The target was a STAS domain-containing protein.

Target sequence: MSLTWTTPQPGVARVHVAGDLDYDSADALTSGVDDRVRIGDLRELRVDCSDLAYCDSYGLSSLLMVRRRTASAGVPMHLDNRGPGLERLLRVTKTLDHLTGGTAGVREEQFDS

Starting binder: NEEELDEKKVEELAEIIKKYSPELAELLKILYEKKKKSGDEPSYEEFIEGAEIMKEIFEKAEKNPIYTREFIEEQIDLYISNLQ

A model of the two together, with the target as the first chain:
């Protein structure tokens, strides 16, 4: 697995996840997010899943922990370019809305904000 | 048989959840019975697969100190809520 971090805009962190998100690799993602939250200028996290080849229960656990860390910091999180394997994993575990229900989804559900 | 194996998967998850919330563990069992009686096979199969994966997640979280009790409780609550 490889992680490539970029800053497309001030306060926006993008992480491109390529390969397998599993037992051996999950901690790297969580640690990278923790480091950027700790700096204190993060306003949005975008996880680019376009080259994510495999995600198991360890990988999902790391995404859930990242969601907790970003939520505690008031940072919206997005899972961009999800493939069908990840979509299915998130659907059957009922985690899709939670992991993608940041600021981008609020307007569609409320209509009054 | 497959039904007995499926029921065991749900029971194993319920036993984990019970350690945090007996109420949510009971609700899981109620939702399982509803899915089983619905006759909607694809929805039932997804429920069983999701339950097995979530059981693995919670078991692993209990063994790793990075995952606090509060984290596990929050994830149980969200999972059960989203099943409804």
């Amino acid at each position: 697995m490889s992680l490539t971090w970029t800053t497309p805009q001030p306060g926006v962190a993008r992480v491109h996840v390529a390969g397998d998100l599993d037992y051996d690799s999950a901690d790297a993602l969580t640690s990278g997010v923790d480091d950027r939250v700790r700096i204190g200028d993060l306003r949005e996290l975008r996880v680019d899943c376009s080259d994510l080849a495999y995600c198991d229960s360890y990988g999902l656990s790391s995404l859930l922990m990242v969601r907790r860390r970003t939520a505690s910091a008031g940072v919206p999180m997005h899972l961009d370019n999800r493939g069908p394997g990840l979509e299915r994993l998130l659907r059957v575990t009922k985690t899709l809305d939670h992991l993608t229900g940041g600021t981008a989804g609020v307007r569609e559900e409320q209509f009054d904000s | 048989n497959e039904e007995e194996l499926d029921e065991k998967k749900v029971e194993e998850l319920a036993e984990i959840i019970k350690k945090y919330s007996p109420e949510l563990a009971e609700l899981l069992k109620i939702l399982y019975e509803k899915k089983k009686k619905s006759g909607d096979e694809p929805s039932y199969e997804e429920f069983i697969e999701g339950a097995e994966i979530m059981k693995e997640i919670f078991e692993k979280a209990e063994k790793n100190p990075i995952y606090t009790r509060e984290f596990i409780e929050e994830q149980i609550d969200l999972y059960i809520s989203n099943l409804q």

All structures and binding effects described here were inferred by computation, not observed in experiments.

The first mutant combined E70F and Y79L in the binder's fourth helix. Glu70 had formed a salt bridge with the target's Arg68, while Tyr79 had rested against its Thr93 and Lys94. In silico, the pair badly underperformed the starting design, which remained the baseline. The mutant could not be placed reliably on the target, so neither substitution could be singled out.

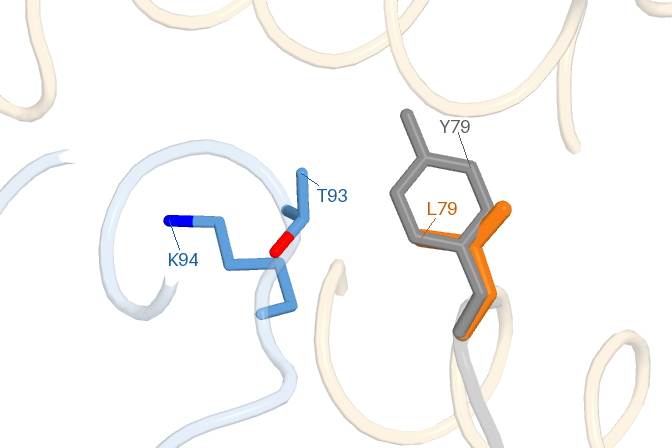
Y79L overlaid on the earlier pose beside Thr93 and Lys94, with the old side chain gray, the new one orange and target residues blue. Each close-up shows one of several predicted models, with close polar atoms joined by dashes; a bond that most other predictions lack is treated as absent in the text.

Q75N shortened a fourth-helix glutamine that lay against the target's Leu64. This mutant outperformed the starting design and became the baseline. Asn75 still met Leu64, so the contacts offered no clear explanation, though the shorter amide may have been easier to accommodate.

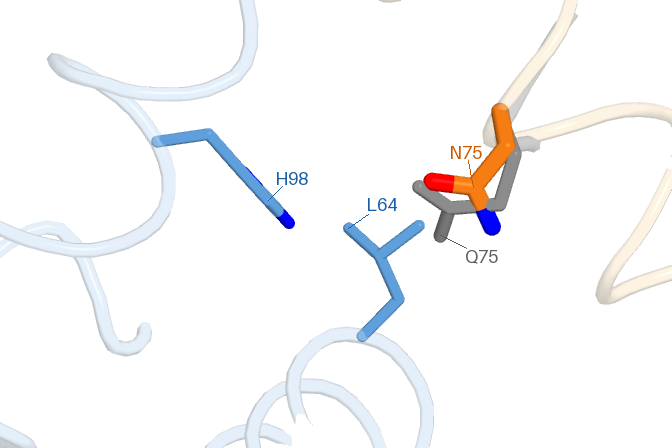
Q75N with the target's Leu64 and His98.

Next came F71W with Y79F. In the baseline, Phe71 touched the target's Leu64 and Met65, and Tyr79 its Thr93 and Lys94. The combination outperformed the baseline in silico, and both substitutions were carried forward alongside Q75N. Trp71 reached Ser61 and Arg68 as well as Leu64 and Met65, while Phe79 kept the tyrosine's partners. The larger indole plausibly covered more of the target helix, and the hydroxyl at 79 seemed dispensable, but the gain belonged to the pair.

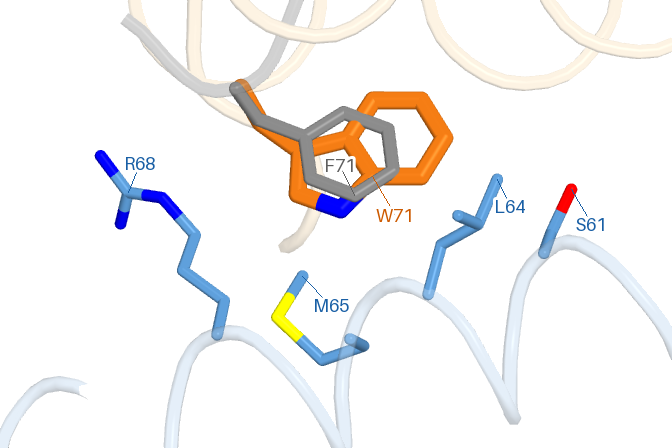
F71W with the target's Ser61, Leu64, Met65 and Arg68.

In the third helix, E46D shortened a glutamate that paired with the target's Arg91 and leaned on Val92. The mutant ran about level with the baseline and was not kept. Asp46 held both contacts and added a salt bridge to the target's Arg88, suggesting that either acid suited this basic patch and that another ion pair added little.

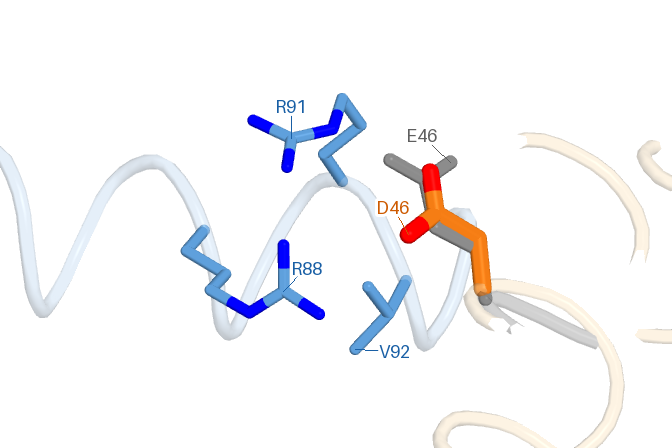
E46D with the target's Arg88, Arg91 and Val92.

E26D made the same exchange in the second helix, where Glu26 had no lasting contact with the target. Computed performance was essentially unchanged, and the baseline stood. Asp26 was no more engaged, as one would expect of a conservative substitution away from the interface.

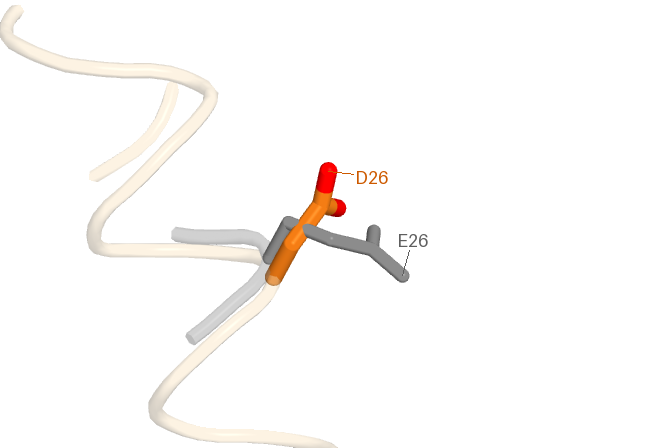
E26D, with no target residue near enough to draw.

E46R and E56D were then made together. Glu46 had its contacts with the target's Arg91 and Val92, and Glu56 was hydrogen-bonded to the target's Ser57. The mutant underperformed by a wide margin, and no dependable binding mode emerged. An arginine facing Arg88 and Arg91 would probably be repelled, although the shorter Asp56 might also have failed to reach Ser57.

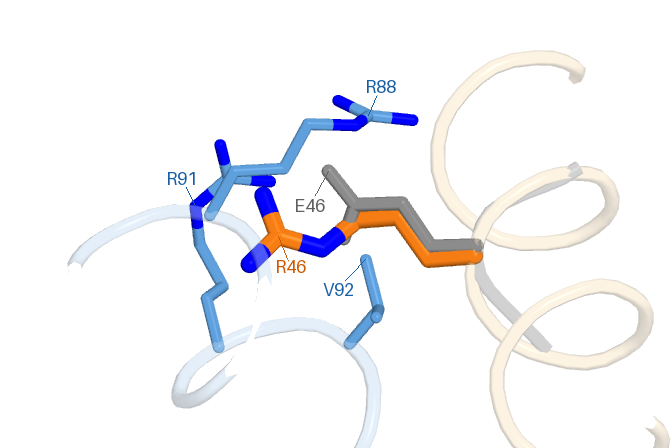
E46R overlaid on the earlier pose, with the target's Arg88, Arg91 and Val92.

Another mutant paired I57L with L83F. The binder's Ile57 had sat against the target's Ser57 and Leu60, and Leu83 against its Lys94. In silico, this one greatly underperformed the baseline. Leu57 touched Leu60 and Ser61, Phe83 found no stable partner, and the binder's Tyr67 gained a hydrogen bond to Ser61. The altered shape at 57, the lost packing at 83, or both could have been responsible.

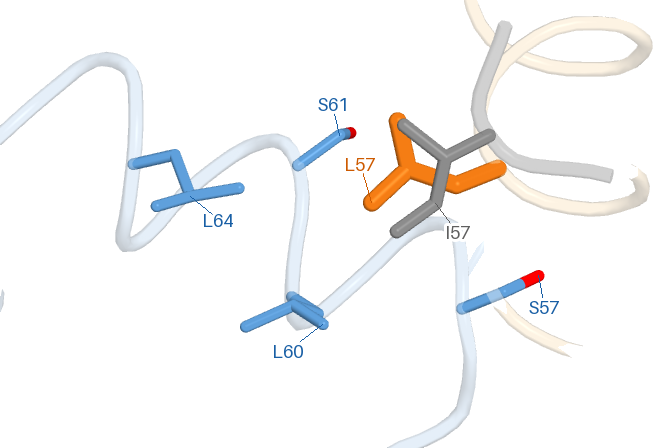
I57L with the target's Ser57, Leu60, Ser61 and Leu64.

L78Y put an aromatic ring in place of the fourth-helix leucine that met the target's His98. It underperformed severely. Tyr78 still contacted His98, and the binder's Glu46 picked up packing against Arg91, but its Asn82 lost a hydrogen bond to the backbone of the target's Lys94. The bulkier ring may have nudged this end of the helix out of position.

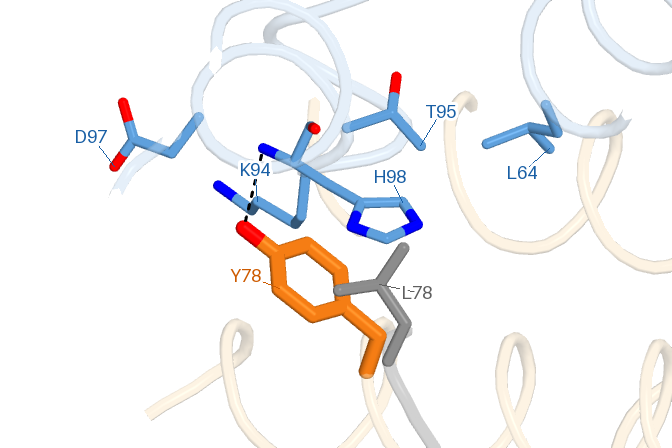
L78Y with the target's Leu64, Lys94, Thr95, Asp97 and His98.

N75V replaced an asparagine that by now only grazed the target's Leu64. The result roughly matched the baseline in silico, so Asn75 stayed. Valine made fuller contact with Leu64 to no evident benefit, implying that a small side chain here could be either polar or nonpolar.

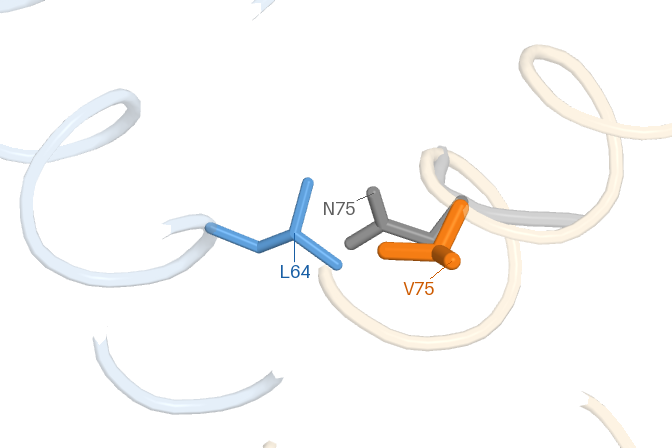
N75V with the target's Leu64.

E46I and N75Y changed both helices at once, replacing the acid beside the target's Arg91 and Val92 and the asparagine at the edge of its Leu64. Together they underperformed heavily. Ile46 had no salt bridge and only brushed Val92, while Tyr75 lay against the target's Thr95 and hydrogen-bonded to the Thr93 backbone. Elsewhere in the binder, Glu70 regained its bridge to Arg68, but Met54 came off Thr93 and Leu83 off Lys94. The new contacts apparently could not offset the lost charge and disturbed packing.

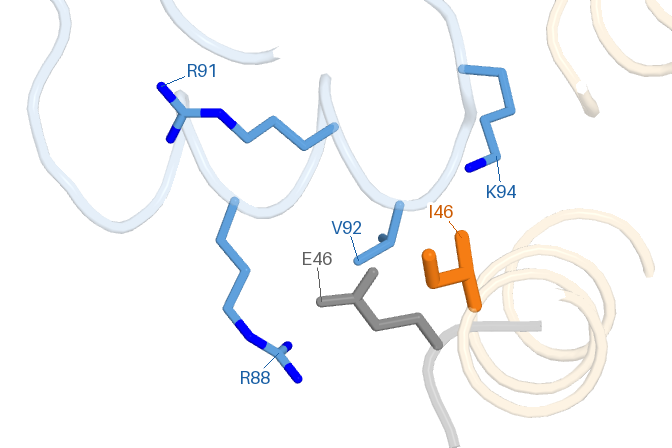
E46I with the target's Arg88, Arg91, Val92 and Lys94.

I57H, made alone, exchanged the third-helix isoleucine lying on the target's Ser57 and Leu60. This mutant far underperformed the baseline, and its position on the target was left uncertain. A flat, polar imidazole was probably a poor replacement for a branched hydrocarbon next to Leu60.

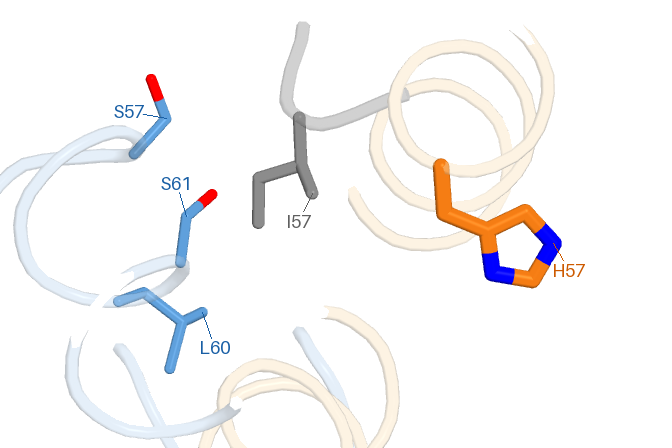
I57H overlaid on the earlier pose, with the target's Ser57, Leu60 and Ser61.

E70K reversed the charge of a glutamate that made only glancing contact with the target's Arg68 in the baseline. The substitution underperformed sharply in silico. Lys70 had no persistent target contact, and so small a change in contacts hardly explained the drop. Glu70 may have helped through longer-range attraction to Arg68, which lysine would turn into repulsion.

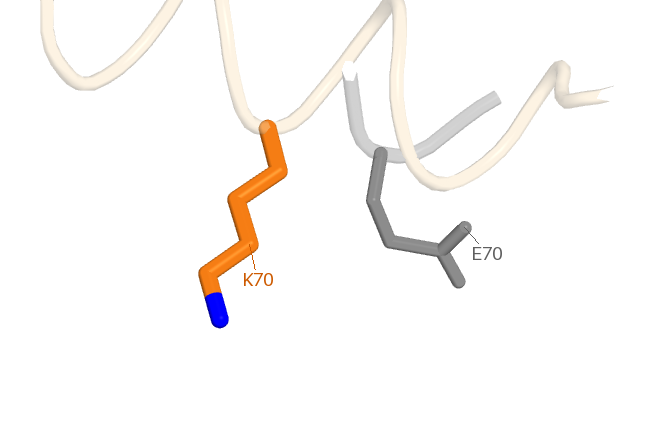
E70K, with the old binder overlaid on the new pose and no target residue near enough to draw.

E74R came with L78A. Glu74 had been salt-bridged to the target's Arg68, and Leu78 had rested on its His98. The double mutant underperformed the baseline by a long way. The binder shifted on the target, with Arg74 close to the like charge of Arg68 and Ala78 out of steady contact. Repulsion and lost packing were both plausible causes.

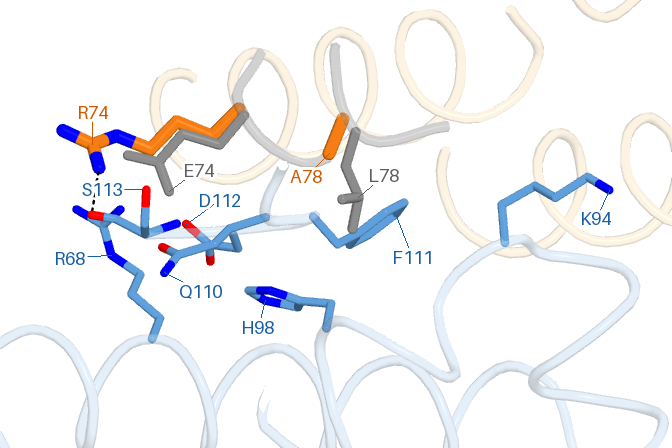
E74R and L78A with the target's Arg68, Lys94, His98 and Gln110 through Ser113.

N75F introduced a ring where asparagine lightly touched the target's Leu64. It underperformed in silico, plainly though not drastically. Phe75 did settle against Leu64, but contact alone was evidently not enough. With valine level with asparagine, and glutamine and phenylalanine both behind it, the site seemed to prefer a compact side chain.

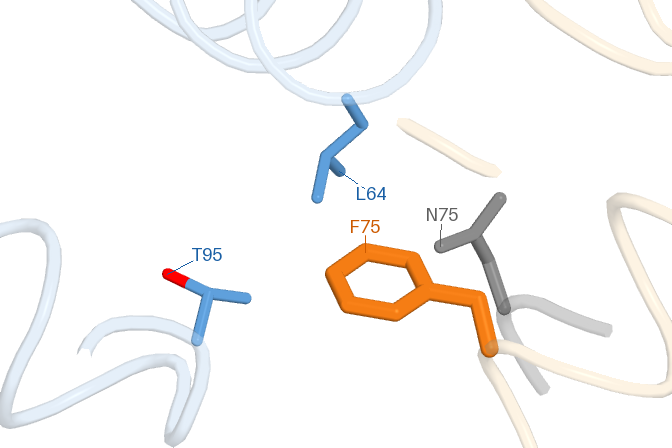
N75F with the target's Leu64 and Thr95.

E49M and I57F both fell in the third helix. Glu49 had paired with the target's Arg88 and touched Val92, while Ile57 had contacted its Ser57 and Leu60. The mutant strongly underperformed. Met49 kept both neighbors without the salt bridge, and Phe57 met Leu60, Ser61 and Leu64. The binder's Tyr67 lost its packing on Ser61 and Trp71 its packing on Leu64, so the new ring may have crowded them, though the missing charge could also have mattered.

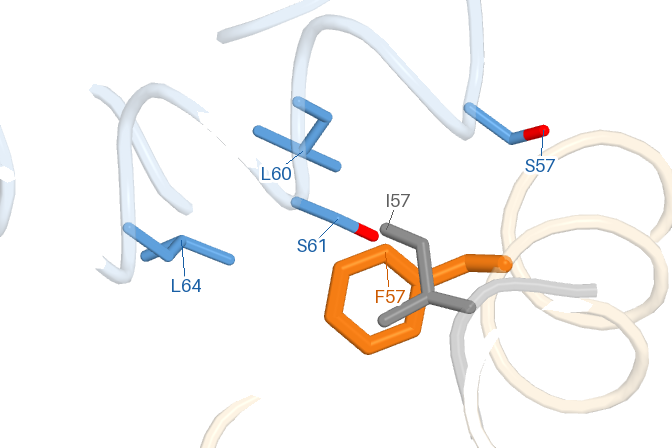
I57F with the target's Ser57, Leu60, Ser61 and Leu64.

F79L exchanged the ring lying against the target's Thr93 and Lys94 for an aliphatic side chain. In silico it underperformed by a large margin. Leu79 merely skimmed Thr93 and Thr95, suggesting that this surface needed the reach and breadth of an aromatic ring. Leucine here may therefore have contributed to the first mutant's result too.

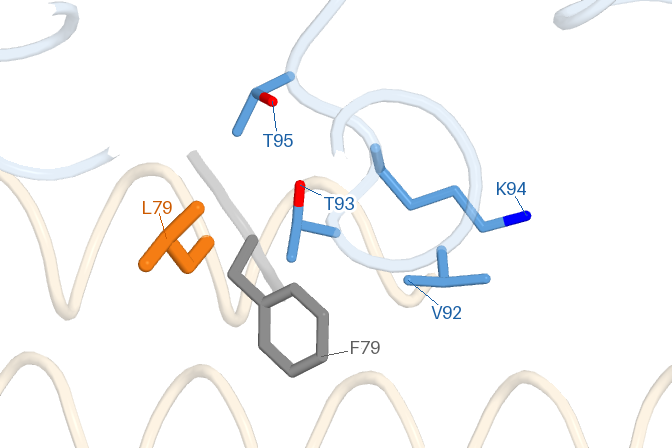
F79L with the target's Val92, Thr93, Lys94 and Thr95.

E46Q and E74Q converted two acids to amides, where Glu46 had bridged to the target's Arg91 and touched Val92, and Glu74 had bridged to Arg68. The mutant greatly underperformed the baseline and gave no trustworthy arrangement of the complex. Because glutamine is nearly the size of glutamate, the likely cause was lost charge at one or both sites.

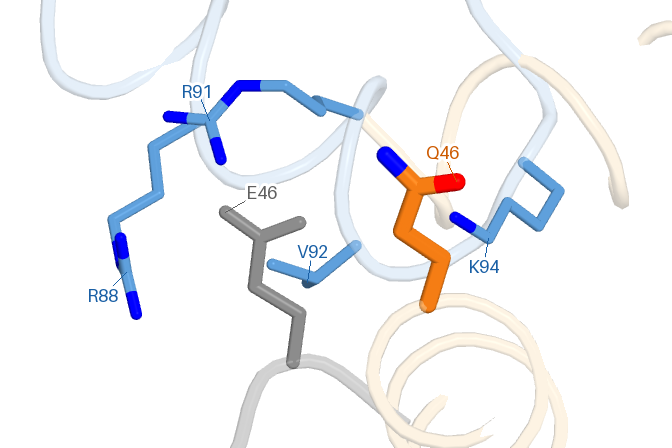
E46Q overlaid on the earlier pose, with the target's Arg88, Arg91, Val92 and Lys94.

The best design was thus the third mutant, carrying Q75N, F71W and Y79F. It far outperformed the starting binder in silico, and its interface was predicted with confidence.

Final binder: NEEELDEKKVEELAEIIKKYSPELAELLKILYEKKKKSGDEPSYEEFIEGAEIMKEIFEKAEKNPIYTREWIEENIDLFISNLQ

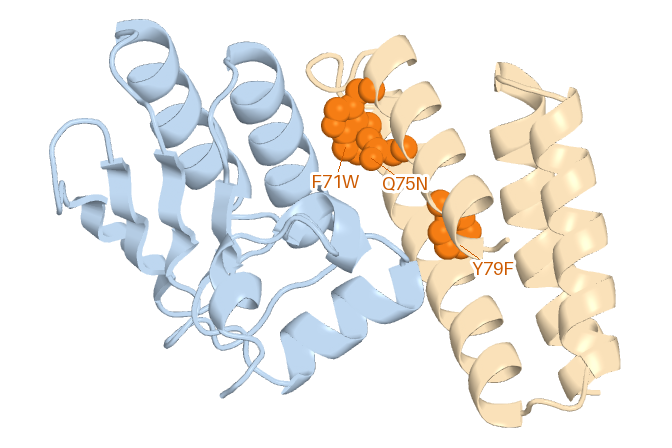
The final complex, with the target pale blue, the binder pale orange and the side chains changed by F71W, Q75N and Y79F as orange spheres.

Overall, the predictions favored binder acids facing the target's arginines: Glu46 or Asp46 at Arg91, Glu49 at Arg88, and Glu74 at Arg68, with Glu70 nearby. Every mutant that neutralized or reversed one of these charges underperformed, although only at position 70 was that tested alone.

Between those charges, the predictions favored closely fitted packing. The binder did best with Ile57 on Leu60, Leu78 on His98, and the jointly introduced Trp71 and Phe79 on Leu64 and Met65 and on Thr93 and Lys94, respectively. Position 75 suited something small, such as asparagine or valine. The binder's Ile53, Met54, Lys60, Tyr67 and Asn82 also carried the modelled interface but were never varied, and Glu56 and Leu83 were changed only in double mutants. The predictions argued against positive charge near the arginines, histidine at 57 (and less certainly leucine or phenylalanine), leucine at 79, and bulky rings at 75 or 78.